# A nanobody against a Sulfobacillus response regulator domain

Let's begin with the surface our binder covers: a patch of helices and loops, with a little strand, where hydrophobic side chains lie among charged ones. It belongs to a response regulatory domain-containing protein from Sulfobacillus thermosulfidooxidans.

Here is the target: MAIPGLVLIAEPQLMLHDLWASQLNALGLAWELVDPVKTLTNSQISEAQWLLLDASFGLEQVPAWLRAYPSLHVIVMSWDKEIQDFLPSHDRLSFLNKSSLKNRAALTQIFSHTTTSSL

And here is the starting nanobody: EVQLVESGGGLVQAGGFLRLSCELRGSTFDSYYDAWFRQAPGKEREFVAGMGSGGTPAEFVKGRFTISRDNAKSTVYLQMSSLKPEDTAIYFCARLGFFRLGGQYTYKIYWGRGTQVTVSS

Every structure and outcome you'll meet is a computed view of the interface, with no lab measurement behind it. Numbering runs sequentially along each chain, with no antibody scheme. Each mutant is made from the best design so far, the parent, and compared with it. All swaps are in the binder.

## 1. Binder positions 56, 98 and 106

When you put in p.Thr56Asn + p.Phe98Glu + p.Thr106Tyr, predicted affinity falls sharply. In the parent, Thr56 in CDR2 rests on target Pro63. In CDR3, Phe98 lies against target Gly58 and Leu59, and Thr106 grazes target Ser56. The mutant has no reliable placement. A charge beside that leucine may be costly, but we can't separate the swaps.

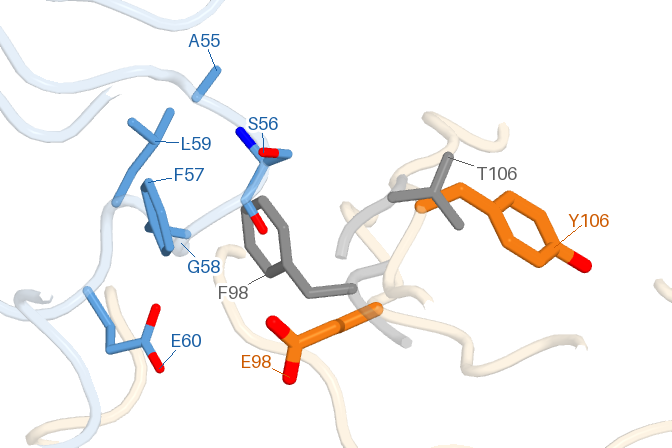
Here p.Phe98Glu + p.Thr106Tyr is laid onto the parent's pose near target Ser56, Gly58 and Leu59, with old side chains gray, new ones orange and target residues blue. Only one of the repeated predictions is pictured each time, with dashes for its possible hydrogen bonds; the text follows the consensus of the predictions, so the two can differ.

## 2. Binder positions 96, 105 and 109

Now p.Leu96Val + p.Tyr105Phe + p.Ile109Asn: predicted binding is far below the parent's. All three sit in CDR3. Leu96 meets target Leu59, Ile83 and Phe86; Tyr105 covers target Val37, Ser56 and Phe57; Ile109 touches target Glu82 and Phe86. No convincing complex emerges, perhaps because the hydrophobic cover around target Phe86 is thinned.

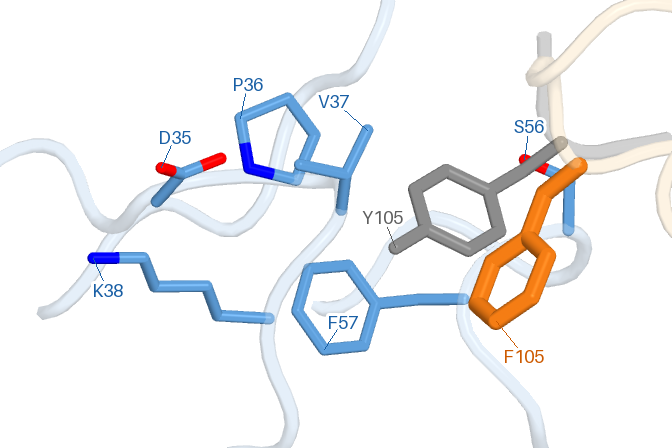
The p.Tyr105Phe swap, with target Val37, Ser56 and Phe57.

## 3. Binder position 106

The swap p.Thr106Val is unfavorable for predicted binding. The threonine only brushes target Ser56, and valine makes no lasting contact. Nearby, binder Phe98 loses target Leu59 and binder Tyr105 loses target Val37. The cost may therefore be indirect, through a shift in CDR3.

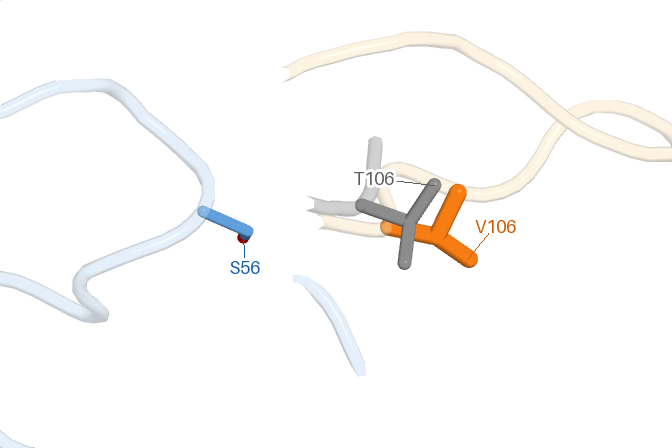
The p.Thr106Val swap beside target Ser56.

## 4. Binder position 105

Put in p.Tyr105Leu, and modelled affinity drops. Where the tyrosine lies across target Val37, Ser56 and Phe57, leucine just skims the first two. Binder Phe98 also leaves target Leu59. Being hydrophobic seems insufficient here; leucine lacks tyrosine's reach and flat face.

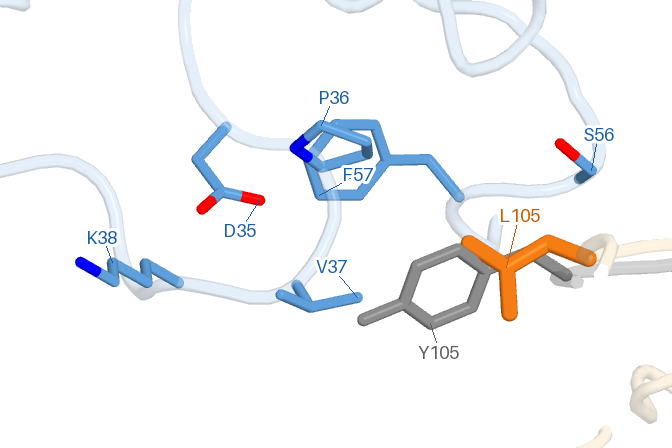
The p.Tyr105Leu swap, with target Val37, Ser56 and Phe57.

## 5. Binder position 57

With p.Pro57Ala, predicted binding is about level with the parent's. This CDR2 proline grazes target Arg67, and alanine grazes target Pro63 and Arg67. Neither appears to contribute much, and we keep the proline.

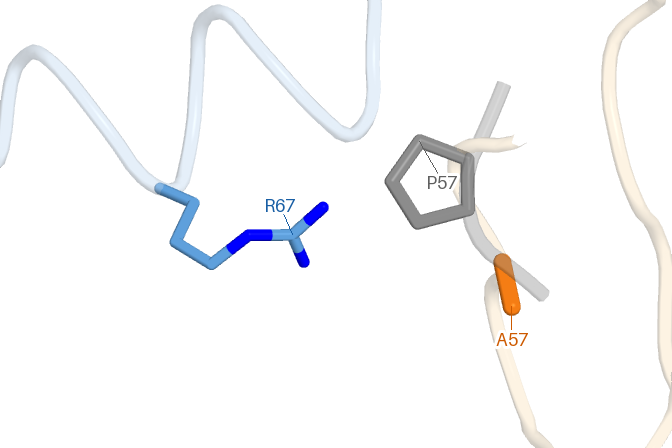
The p.Pro57Ala swap near target Arg67.

## 6. Binder position 105

On its own, p.Tyr105Phe is predicted to be unfavorable for binding. The ring keeps target Val37 and Phe57 and trades target Ser56 for Pro12. Binder Tyr33 gains target Glu60, while binder Phe98 loses target Leu59. Only a hydroxyl is gone, so I infer that it helps seat the ring, though the parent shows no hydrogen bond from it.

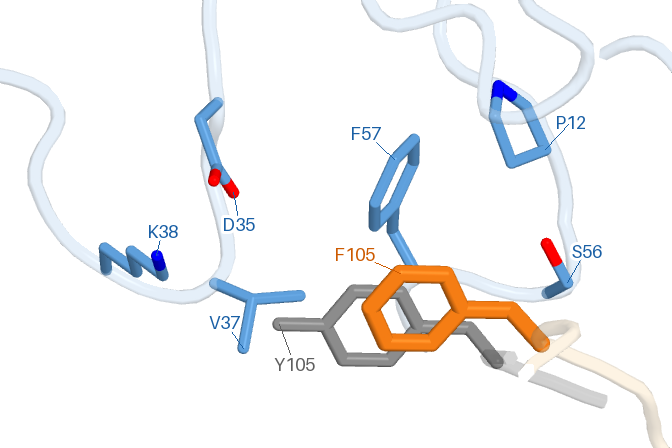
The p.Tyr105Phe swap among target Pro12, Val37, Ser56 and Phe57.

## 7. Binder positions 33, 107 and 109

When you introduce p.Tyr33Leu + p.Tyr107Trp + p.Ile109Pro, expected affinity falls steeply. The parent's Tyr33, in CDR1, and Ile109 both touch target Phe86. Its Tyr107, in CDR3, nestles against target Ala55, Ser56, Asp80 and Ile83 and hydrogen-bonds to target Ser78. The mutant finds no dependable pose. Proline could distort the loop, but any of these swaps might be responsible.

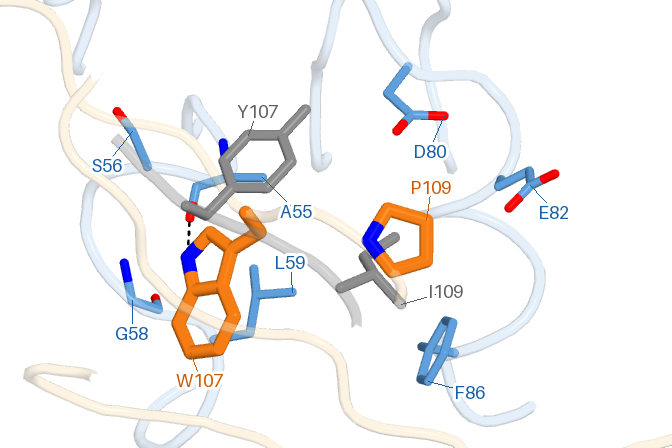
The swaps p.Tyr107Trp + p.Ile109Pro, with target Ala55, Asp80, Glu82 and Phe86.

## 8. Binder positions 56, 98 and 107

Next, p.Thr56Arg + p.Phe98Leu + p.Tyr107Asn: computed binding is way down against the parent. We remove the rings that meet target Leu59 and Ile83, and put a long, charged side chain where threonine meets target Pro63. The binder's position becomes uncertain. Lost aromatic packing is a plausible cause, though untested in isolation here.

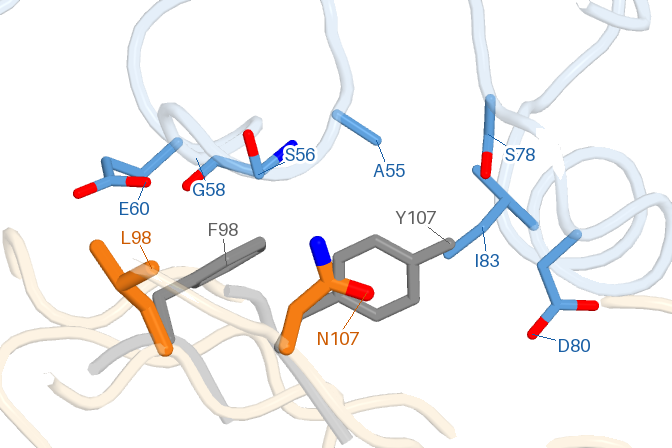
The swaps p.Tyr107Asn + p.Phe98Leu, laid onto the parent's pose near target Gly58, Ser78, Asp80 and Ile83.

## 9. Binder position 107

By itself, p.Tyr107Trp is strongly unfavorable for predicted binding. Tyrosine's packing and its hydrogen bond to target Ser78 give way to a complex with no trustworthy pose. Tryptophan is bulkier and has no hydroxyl, so this niche probably selects for both shape and polarity. This swap alone could account for mutant 7.

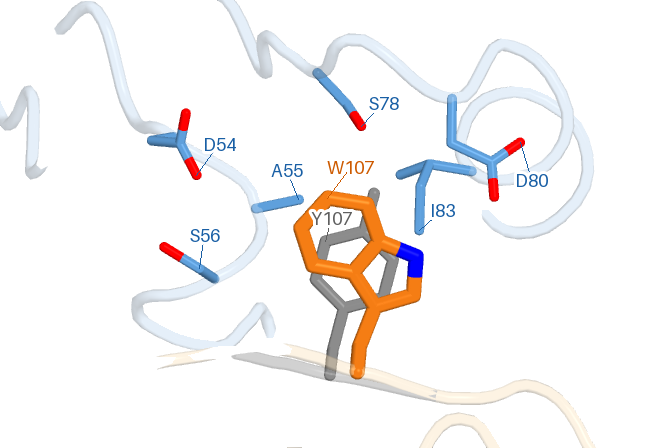
The p.Tyr107Trp swap, with target Ala55, Ser78, Asp80 and Ile83.

## 10. Binder positions 35, 98 and 106

Bring in p.Ala35Lys + p.Phe98Trp + p.Thr106Ile, and predicted affinity plunges. The parent's small Ala35, in CDR1, sits directly against target Phe86. Lysine there could crowd the ring and bury a charge, and tryptophan could crowd target Gly58 and Leu59. With no settled structure, both remain guesses.

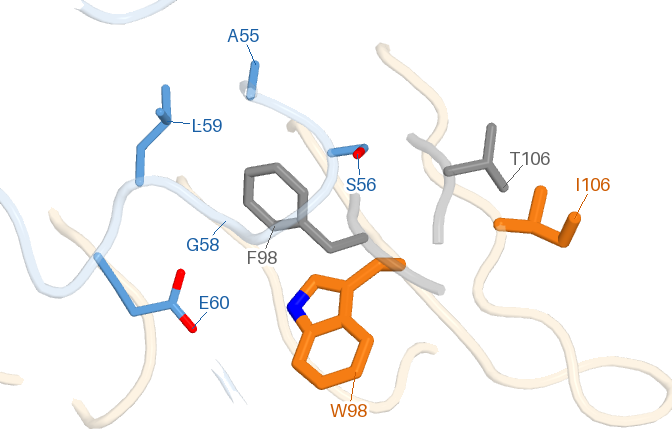
The swaps p.Phe98Trp + p.Thr106Ile, laid onto the parent's pose near target Ser56, Gly58 and Leu59.

## 11. Binder positions 33, 100 and 106

For p.Tyr33Asn + p.Arg100Lys + p.Thr106Val, modelled binding is far below the parent's. Binder Arg100, in CDR3, has no persistent contact to lose, and we've seen the valine cost something alone. Taking the Tyr33 ring off target Phe86 may add to that, but the mutant can't be placed well enough to tell.

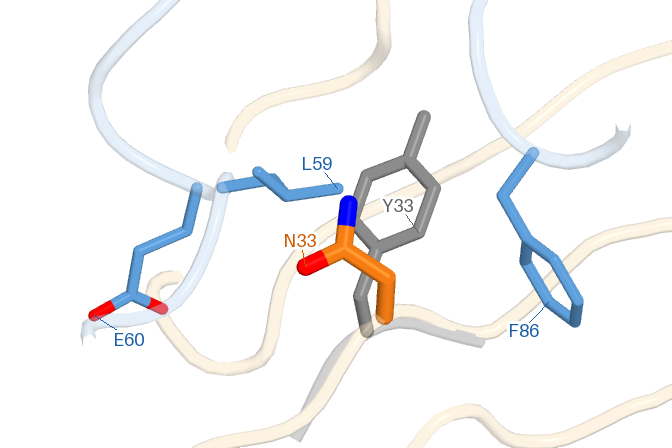
The p.Tyr33Asn swap near target Leu59, Glu60 and Phe86.

## 12. Binder position 98

The single swap p.Phe98Val is unfavorable for computed binding. Phenylalanine presses on target Gly58 and Leu59, whereas valine only skims target Ala55, Ser56 and Gly58. Binder Tyr33 picks up target Glu60, but binder Tyr107 slips off target Asp80. Valine looks too short to fill the ring's place.

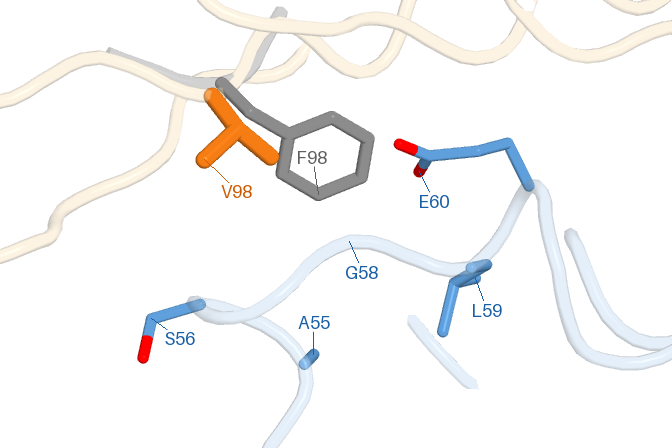
The p.Phe98Val swap, with target Ala55, Ser56, Gly58 and Leu59.

## 13. Binder positions 96, 98 and 109

When you add p.Leu96Tyr + p.Phe98His + p.Ile109Arg, predicted affinity drops a long way. The original side chains form a hydrophobic layer over target Leu59, Ile83 and Phe86. Every replacement is more polar, and no clear binding arrangement appears. Arginine might pair with target Glu82, but any such benefit evidently fails to offset the rest.

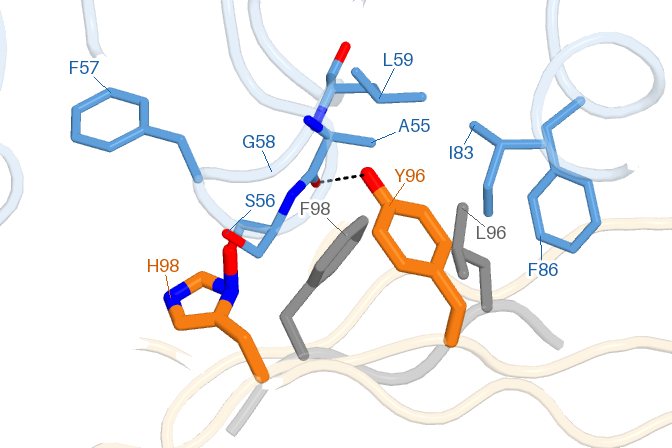
The swaps p.Leu96Tyr + p.Phe98His, with target Gly58, Leu59, Ile83 and Phe86.

## 14. Binder position 56

With p.Thr56Tyr, predicted binding is up on the parent. Threonine touches target Pro63; tyrosine reaches both that and target Pro88. Aromatic rings pack well on prolines, which may explain the gain.

The interface also adjusts. Binder Tyr33 hydrogen-bonds to the backbone of target Phe86, binder Ser53 and target Glu60 bond backbone to backbone, and binder Arg100 meets target Val37. Meanwhile, binder Phe60 leaves target Pro88, and binder Tyr107 stops packing on target Asp80. This mutant becomes our parent.

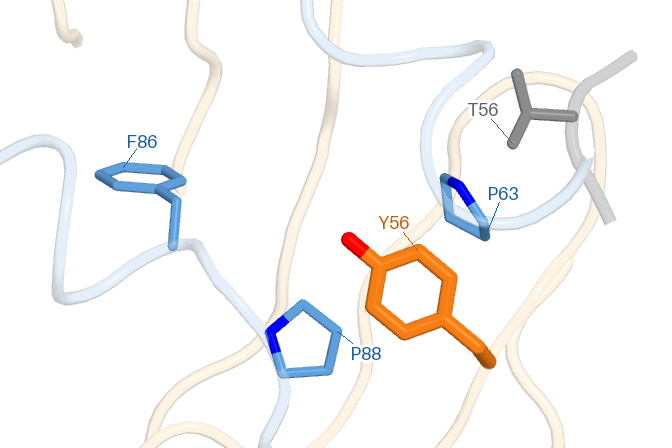
The p.Thr56Tyr swap, with the old binder laid onto the new pose near target Pro63, Phe86 and Pro88.

## 15. Binder positions 53, 56 and 94

The combination p.Ser53Thr + p.Tyr56Trp + p.Ala94Glu is predicted to be highly unfavorable for binding. It alters the CDR2 residues meeting target Glu60, Pro63 and Pro88, and no credible pose results. I suspect the glutamate, since binder Ala94 in CDR3 abuts target Phe86, a poor neighbor for a charge. Still, its effect isn't isolated.

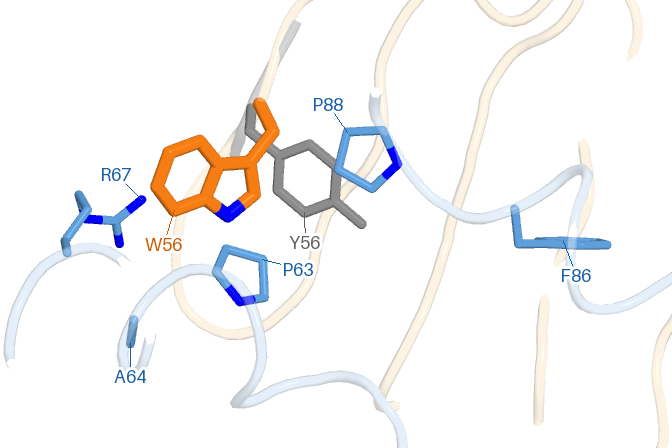
The p.Tyr56Trp swap, laid onto the parent's pose near target Pro63, Arg67 and Pro88.

## 16. Binder positions 31, 58 and 106

When you put in p.Ser31Arg + p.Ala58Leu + p.Thr106Leu, predicted affinity rises sharply. In CDR1, Ser31 hydrogen-bonds to target Glu60. Arginine packs along that glutamate, forms a salt bridge with it, and hydrogen-bonds to the backbone of target Ser56. In CDR2, Ala58 has no stable contact, while leucine covers target Pro63 and Pro88. Leu106, like the threonine, merely brushes target Ser56.

Binder Tyr56 trades target Pro88 for Ala64, and binder Tyr107 gains a hydrogen bond to target Asp80. The recent contacts of binder Ser53 and Arg100 disappear. Charge pairing and hydrophobic filling may both help, but no single swap can claim the credit. All three go into the new parent.

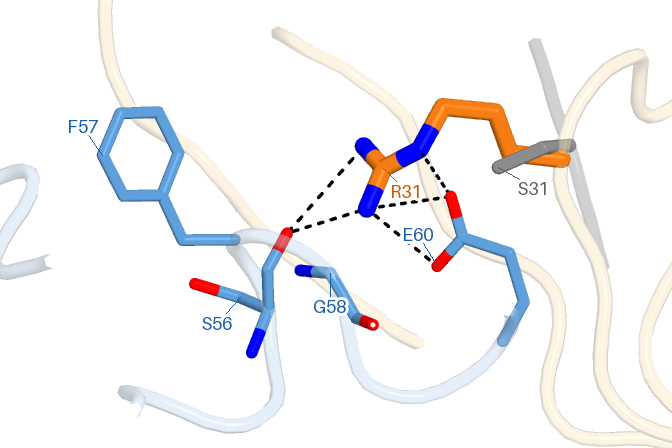
The p.Ser31Arg swap, with target Ser56, Gly58 and Glu60.

## 17. Binder position 104

Now p.Gln104Arg: expected binding is roughly flat against the parent. Neither side chain at this CDR3 position holds a contact with the target, so the added charge presumably has nothing to act on. Glutamine stays.

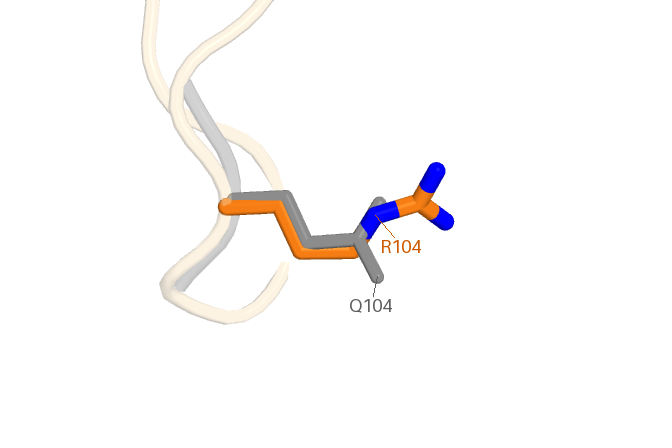
The p.Gln104Arg swap, with no target residue close enough to draw.

## 18. Binder position 31

The swap p.Arg31Lys is very unfavorable for predicted binding. Lysine keeps the packing and salt bridge with target Glu60 but loses the hydrogen bond to the backbone of target Ser56. So charge alone seems inadequate. Arginine's broad guanidinium group can serve both partners, probably tying them together.

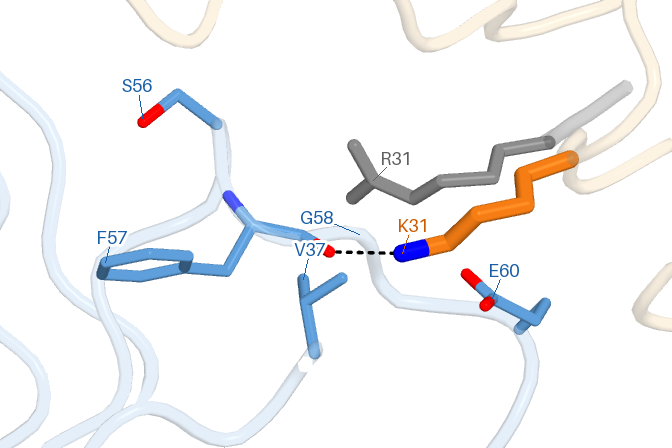
The p.Arg31Lys swap, with target Ser56, Gly58 and Glu60.

## 19. Binder position 105

Put in p.Tyr105Asp, and modelled affinity falls steeply. In this parent, tyrosine lies on target Pro12, Ser56 and Phe57 and has a backbone hydrogen bond with that serine. Aspartate retains only packing on the serine. A short, charged side chain likely suits this largely hydrophobic shelf poorly.

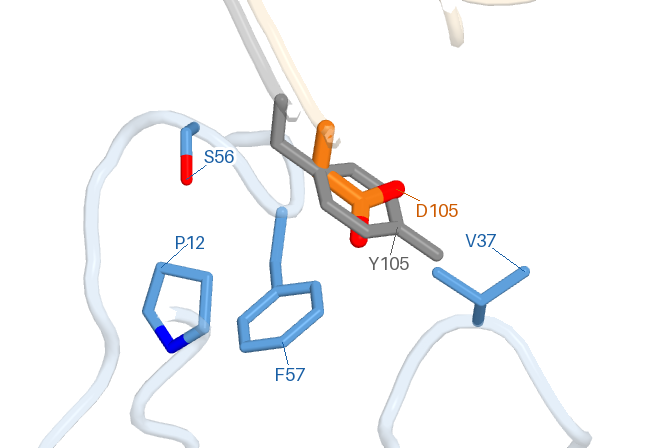
The p.Tyr105Asp swap, with target Pro12, Val37, Ser56 and Phe57.

## What this target wants

The best design is mutant 16, carrying p.Ser31Arg + p.Thr56Tyr + p.Ala58Leu + p.Thr106Leu. Its interface is modelled with confidence, and it is predicted to bind far better than the start.

Here is its sequence: EVQLVESGGGLVQAGGFLRLSCELRGSTFDRYYDAWFRQAPGKEREFVAGMGSGGYPLEFVKGRFTISRDNAKSTVYLQMSSLKPEDTAIYFCARLGFFRLGGQYLYKIYWGRGTQVTVSS

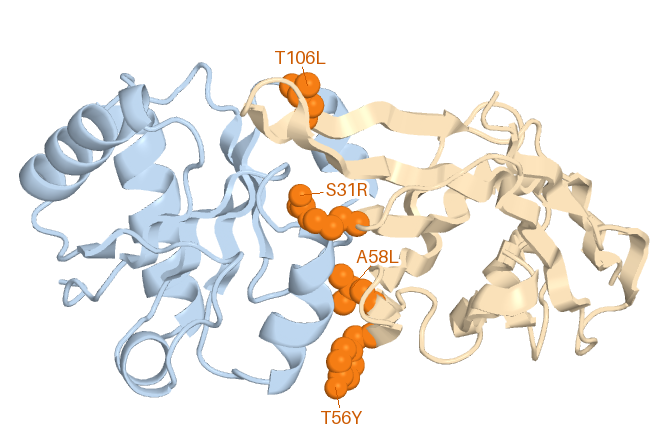
The whole final complex, with the target pale blue, the binder pale orange and side chains that differ from the start as orange spheres.

So what do the predictions favor? At the center, they favor a hydrophobic cradle for target Phe86: binder Tyr33, Leu96 and Ile109, the small Ala35 and Ala94, and framework Phe37, Phe47 and Trp111. Polar or charged replacements there fare badly, although we only see them in combination.

In CDR3, they favor particular rings: Phe98 against target Leu59, Tyr105 on target Pro12 and Phe57, and Tyr107 packing on target Ile83 while hydrogen-bonding to target Asp80. At the edges, they favor binder Arg31 linking target Glu60 to the Ser56 backbone, and binder Tyr56, probably helped by Leu58, covering the patch around target Pro63 and Pro88.

Binder positions 57 and 104 tolerate the swaps we see, while 106 is sensitive despite its slight contact. Above all, the predictions argue against shrinking the CDR3 rings and against trusting lookalike swaps in the binder: lysine at 31, phenylalanine at 105, tryptophan at 107 and valine at 106.